Mutating a minibinder against a bacterial lipocalin

A tyrosine on a loop of the target, a bacterial lipocalin family protein, lies against the fourth helix and the tail of a 93-residue minibinder. The rest of the site mixes nonpolar side chains with charged ones, including lysines and arginines. The structures described here are computed, and every change in binding is a prediction, not a measurement.

Target sequence: MKKIVFLLLCILAFNCNASKDYNLITGTWHCGTWIVESSGKDLCNDEVMFNFNSDRTYKSQIGYISEQGTFEILNDQLICYPRDKMEIGVQINKLTNDTLEFTMSRSGRKEIMTLLKQ

Starting binder sequence: SREEKAQEAYPRLKSFLIEKAPEALPFFEKAFELGKQGKYEEKIEEADKLVDKVAEKIKNKSKEEKKKFVQEFYSLMSLVFGWSPGSYHERLQ

All mutations are in the binder. Each mutant is made from and compared with the baseline, the best design up to that point.

1. Should I prioritize Gly82Ser + Leu92Arg, given that the loop residue Gly82 only grazes target Met86, and Leu92 in helix 5 only grazes target Tyr64? No, predicted binding falls sharply, and the pair is dropped. The mutant cannot be placed reliably on the target, so its contacts are unknown. The loop may need glycine's flexibility, or arginine may suit the end of the helix poorly, but the two effects cannot be separated.

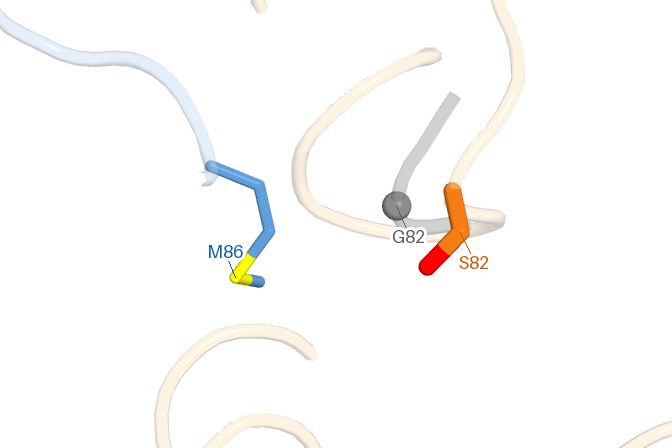
Gly82Ser near target Met86, with the old side chain in gray, the new one in orange and the target in blue. These views use one predicted model apiece and draw its polar contacts as dashes; the text goes by what most predictions agree on, which may be fewer bonds.

2. Suppose Ile44Trp + Ser78Phe were present. Ile44 in helix 3 rests against target Arg106, Ser107 and Arg109, while Ser78 in helix 4 touches target Lys85 and hydrogen-bonds to the Met86 backbone. Would the binder become poorer? No, it is predicted to be about as good, and the baseline stays. Trp44 leaves Arg106 but bonds to the Ser107 backbone, and Phe78 lies on target Met86 and Ile88. Binder Asp48 loses its salt bridge to Arg109, so gains and losses may cancel.

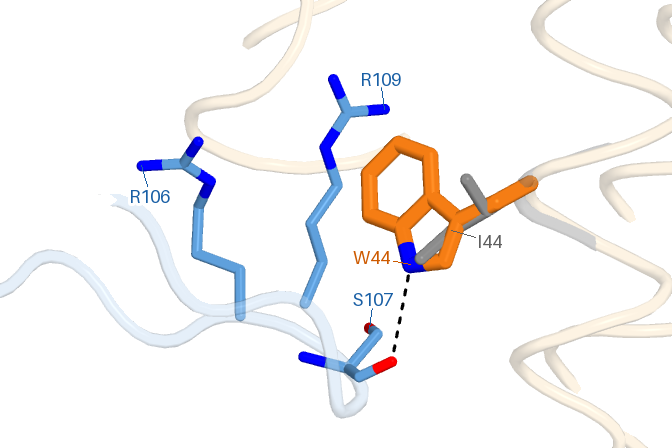
Ile44Trp with target Arg106, Ser107 and Arg109.

3. Is Lys63Ile + Lys66Leu, which replaces two helix 4 lysines lying against target Tyr64, likely to hurt the interaction? Yes, it is predicted to hurt badly, and neither mutation is kept. No trustworthy bound arrangement emerges. Lysine can lay its long chain along an aromatic ring while keeping its charge in water, and shorter, wholly nonpolar side chains may be poor substitutes at one or both positions.

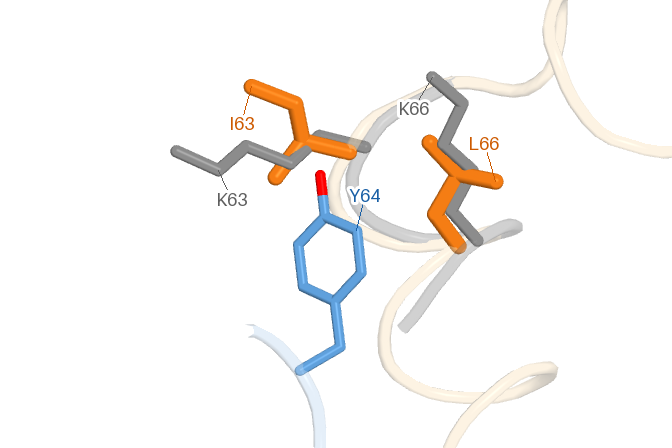
Lys63Ile + Lys66Leu with target Tyr64.

4. Does Trp83Ala, which removes a binder loop's large ring from target Arg106, weaken binding? No, predicted binding looks unaffected, and the baseline stands. Ala83 hardly reaches Arg106, binder Tyr88 loses its hydrogen bond to that arginine, and binder Ile44 and Asp48 let go of target Arg109. Despite its size, this tryptophan apparently contributes little.

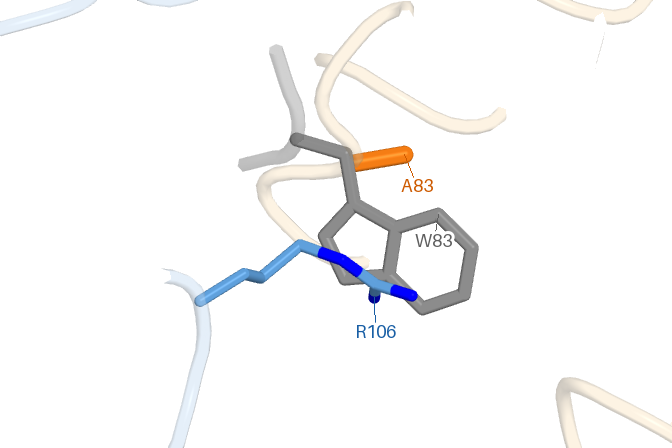
Trp83Ala with target Arg106.

5. Can you tell me whether Leu79Lys, at a helix 4 position that leans on target Lys85, improves or worsens binding? Neither; it looks neutral in the prediction and is not adopted. Lys79 just brushes target Asp84 without forming a salt bridge, and binder Ser75 loses its hydrogen bond to the Asp84 backbone. This part of the interface seems to tolerate either a nonpolar or a charged side chain.

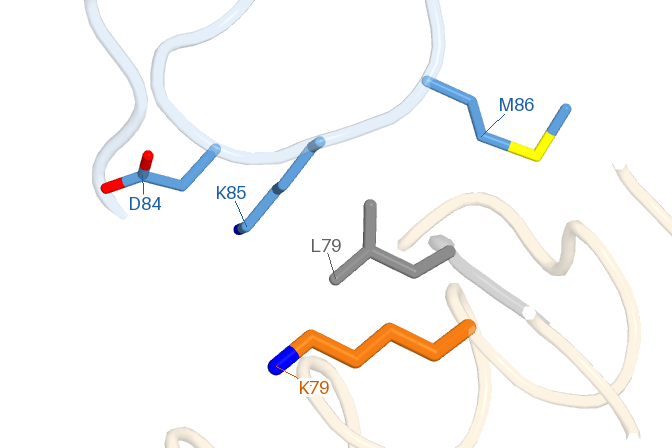
Leu79Lys with target Asp84, Lys85 and Met86.

6. Does Glu45Asp + Lys67Phe gain or lose affinity, when Glu45 in helix 3 scarcely meets target Arg109 and Lys67 in helix 4 sits against target Tyr64? It loses predicted affinity and is set aside. Its position on the target is too uncertain to read contacts from. As in mutant 3, a lysine beside Tyr64 becomes nonpolar, but aspartate also favors helices less than glutamate does, so either mutation could be responsible.

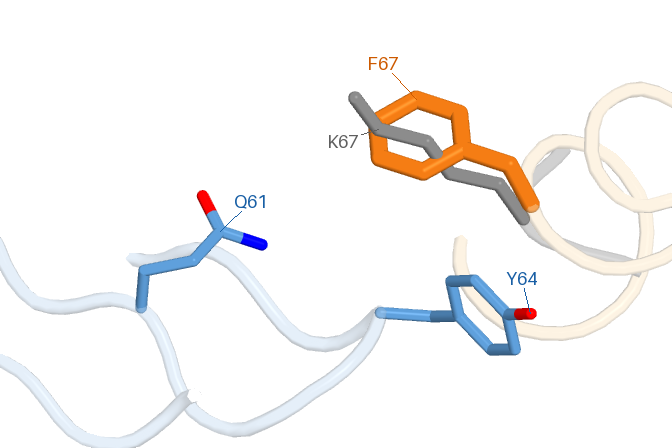
Lys67Phe with target Gln61 and Tyr64.

7. Should I prioritize Glu90Ala, which removes a salt bridge between helix 5 and target Lys41? There is no particular reason to; predicted binding is unchanged, and so is the baseline. Ala90 makes no lasting target contact. Binder Tyr74 gains a hydrogen bond to target Glu67, while binder Ser75 loses its hold on target Asp84 and Lys85. The salt bridge may be worth little because water competes for both charges.

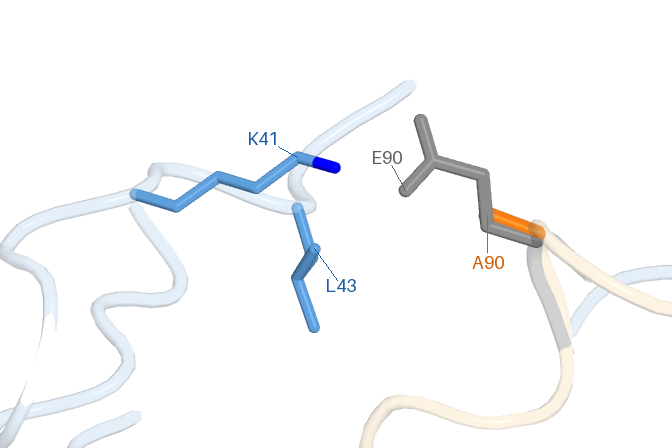
Glu90Ala with target Lys41 and Leu43.

8. Suppose Pro85Trp replaced the loop proline that rests on target Ile62, Ile65 and Glu67. Would the binder become poorer? No, it is predicted to be far better, and this mutant becomes the baseline. Trp85 reaches target Phe50, Ile62, Cys80, Ile88, Val90, Phe102 and Met104, and hydrogen-bonds to Glu67. These strand residues appear to line a hydrophobic pocket that proline is too small to fill. Burying the ring while satisfying its NH group probably outweighs the hydrogen bonds lost from binder His89 and Gln93.

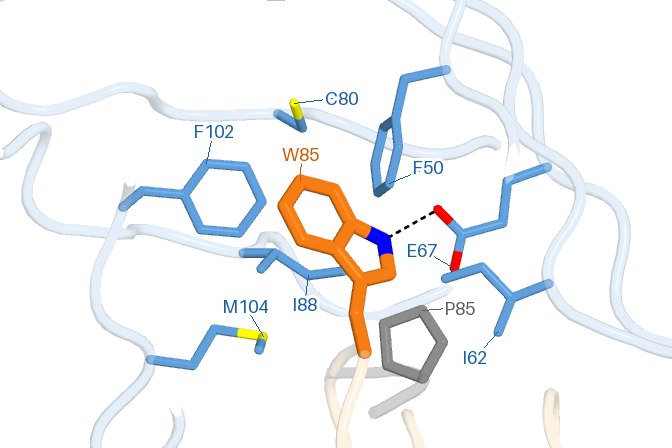
Pro85Trp with target Phe50, Ile62, Glu67, Cys80, Ile88, Phe102 and Met104.

9. Could you let me know whether Lys63Tyr, at a helix 4 contact with target Tyr64, is likely to hurt the interaction? No, the modelled interaction stays about the same, and Lys63 is retained. Tyr63 also lies against Tyr64, while binder Lys5 loses a salt bridge to target Glu87. Like lysine, tyrosine offers a nonpolar surface with a polar tip, which may explain the even exchange.

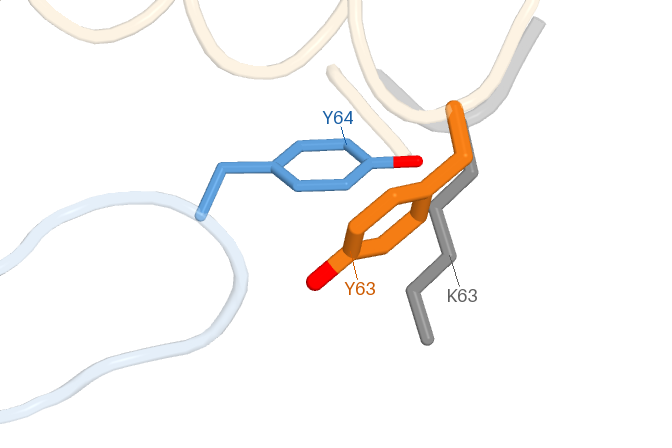
Lys63Tyr with target Tyr64.

10. Arg2 in helix 1 touches target Met86 and holds Glu87 through a salt bridge and a bond to its backbone, while His89 in helix 5 sits on target Trp34 and Ile62. Does Arg2Ser + His89Tyr weaken binding? Yes, greatly in the prediction, so the pair is discarded. Ser2 keeps only the Met86 contact. Tyr89 keeps histidine's partners and adds target Gly63 and a hydrogen bond to Asn45. Losing the grip on Glu87 is a plausible cause, though binder Arg91 also comes close to the like charge of target Arg106.

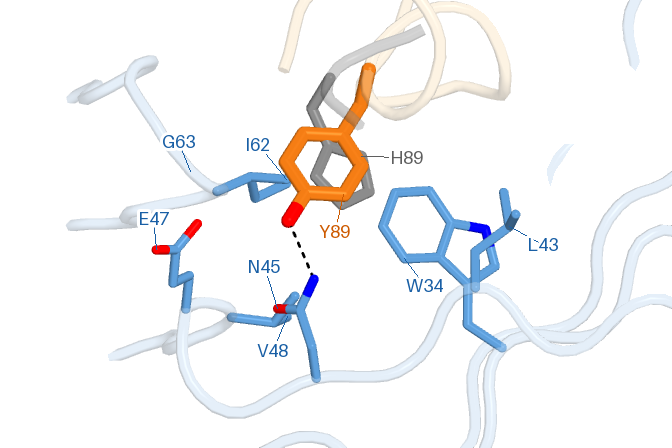
His89Tyr with target Trp34, Asn45, Ile62, Gly63 and neighbors.

11. Does Glu41Tyr + Ser84Leu improve or worsen binding, given that Glu41 in helix 3 has no consistent target partner and the loop residue Ser84 touches target Ile88? It worsens predicted binding severely and is not carried forward. Tyr41 meets target Ser107, and Leu84 lies on target Arg106 instead of Ile88. Extra bulk beside binder Trp85 might strain the loop, but the contacts do not clearly explain so large a loss or single out either mutation.

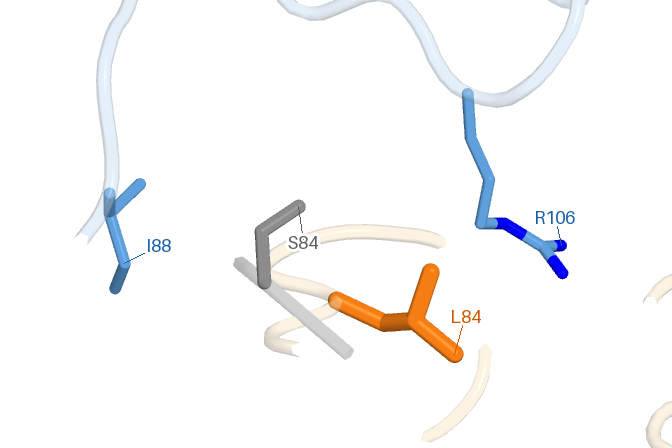
Ser84Leu with target Ile88 and Arg106.

12. Does Ile44Asn gain or lose affinity against the baseline, whose helix 3 isoleucine lies on target Arg106 and Arg109? Neither; computed affinity is conserved, and the baseline holds. Asn44 still touches Arg109 and hydrogen-bonds to the backbone of target Ser107. Binder Lys43 also bonds to Ser107, while binder Tyr88 loses its bond to Arg106. Position 44 apparently does not need to be hydrophobic.

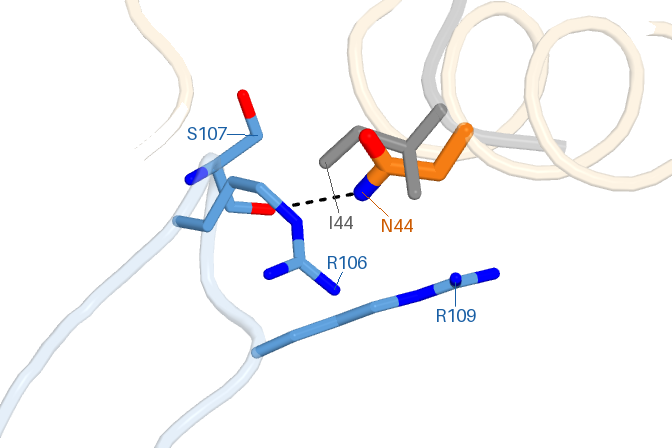
Ile44Asn with target Arg106, Ser107 and Arg109.

13. Should I prioritize His89Tyr alone, changing only the helix 5 ring that rests on target Trp34 and Ile62? Not especially; expected binding is unchanged, and His89 stays. Tyr89 again adds contacts with target Asn45 and Gly63, to no evident benefit. This points to Arg2Ser, alone or in combination, as the source of the damage in mutant 10.

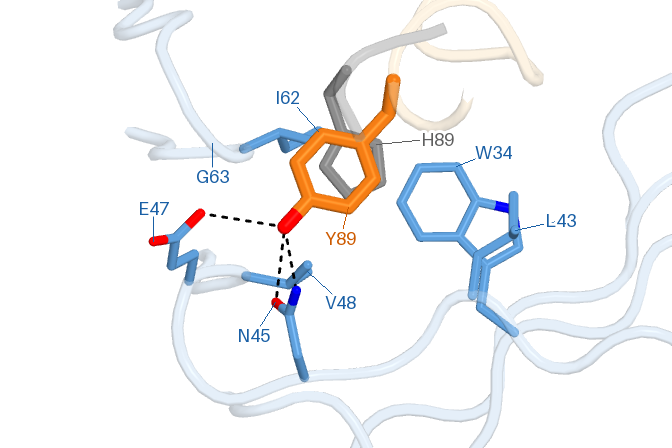
His89Tyr with target Trp34, Asn45, Ile62, Gly63 and neighbors.

14. Suppose Tyr74Ser removed the helix 4 ring that leans on target Ile65. Would the binder become poorer? No, it is predicted to be better, and it becomes the baseline. Ser74 still touches Ile65 and adds a hydrogen bond to target Lys85. The short side chain seems to place its hydroxyl where the lysine can use it, with little useful packing sacrificed.

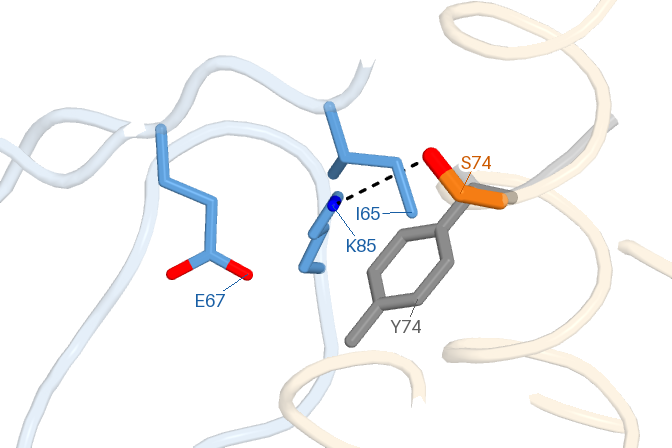
Tyr74Ser with target Ile65, Glu67 and Lys85.

15. Is Ile44Asp + Ala47Leu likely to hurt the interaction at helix 3, where Ile44 now touches only target Arg109 and Ala47 has no regular target contact? No, it is predicted to help, and both mutations enter the baseline. Asp44 forms a salt bridge with target Arg106 and a hydrogen bond with Ser107, although binder Glu41 loses a salt bridge to Arg109. Negative charge plausibly suits these arginines better than the uncharged tryptophan and asparagine tried earlier. Leu47 stays off the target but may steady the binder's fold, so the credit belongs to the pair.

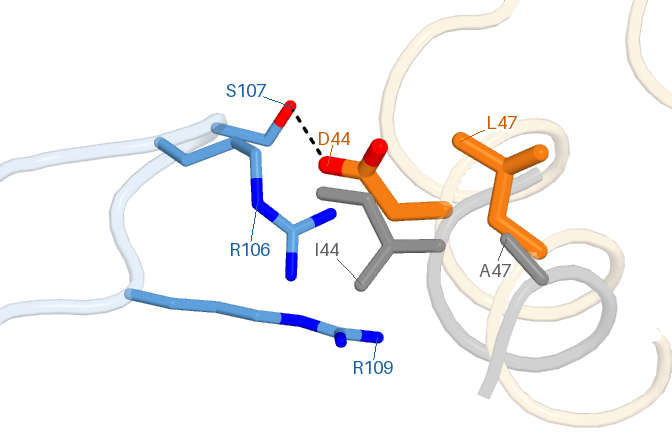
Ile44Asp + Ala47Leu with target Arg106, Ser107 and Arg109.

16. Can you tell me whether Lys5Leu + Val70Ala improves or worsens binding, given that Lys5 in helix 1 lies on target Met86 and Val70 in helix 4 on target Tyr64 and Ile65? Neither; the prediction is neutral, and the pair is left out. Leu5 preserves the Met86 contact, while Ala70 only skims Tyr64 and Ile65. Valine's packing may be dispensable, or leucine may make up for it.

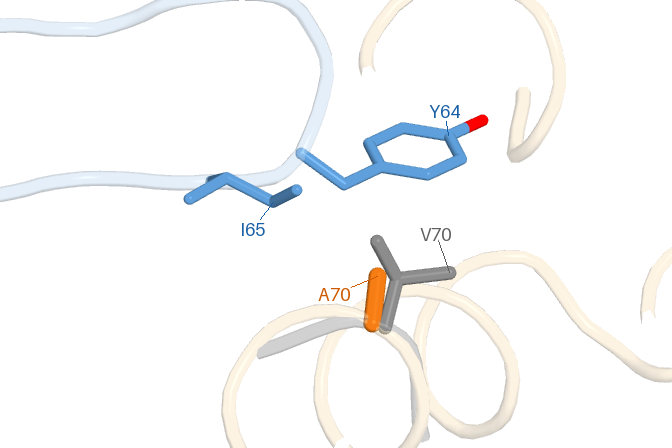
Val70Ala with target Tyr64 and Ile65.

The best design is mutant 15, which carries Ile44Asp + Ala47Leu + Tyr74Ser + Pro85Trp. It is predicted to bind far better than the starting design, and its interface is modelled with confidence.

Final binder sequence: SREEKAQEAYPRLKSFLIEKAPEALPFFEKAFELGKQGKYEEKDEELDKLVDKVAEKIKNKSKEEKKKFVQEFSSLMSLVFGWSWGSYHERLQ

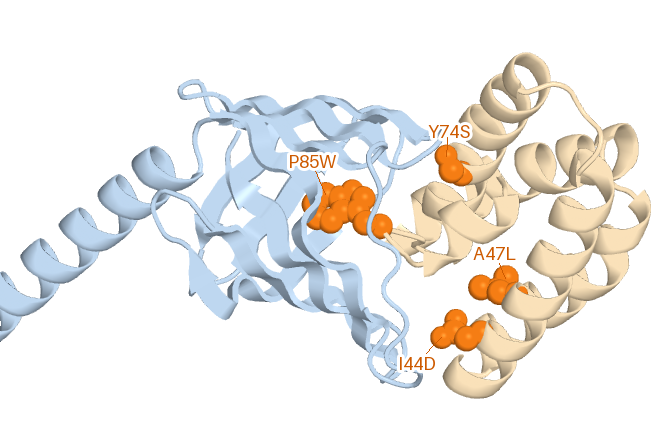
The final complex, with the target in pale blue, the binder in pale orange and the side chains that differ from the start as orange spheres.

What does this target want from a binder? Above all, the predictions favor tryptophan at binder position 85, reaching among the target's nonpolar strand residues and bonding to its Glu67. Around that anchor they favor polar partners for the target's charges: a small serine at 74 for Lys85, arginine at 2 for Glu87, and aspartate at 44 for Arg106, the last tested only alongside leucine at 47. Binder positions 79, 83, 89 and 90 each tolerate the single substitution tried, and added contacts do not always improve the prediction.

The predictions argue for keeping Gly82 and Ser84 small in the binder's anchor loop, and for keeping polar-tipped side chains at 63, 66 and 67 around target Tyr64. They disfavor adding bulk at those loop positions, making those lysines purely nonpolar, and shortening Arg2 to serine. Each of these cautions comes from double mutants, so all are less certain than the case for Trp85 and Ser74.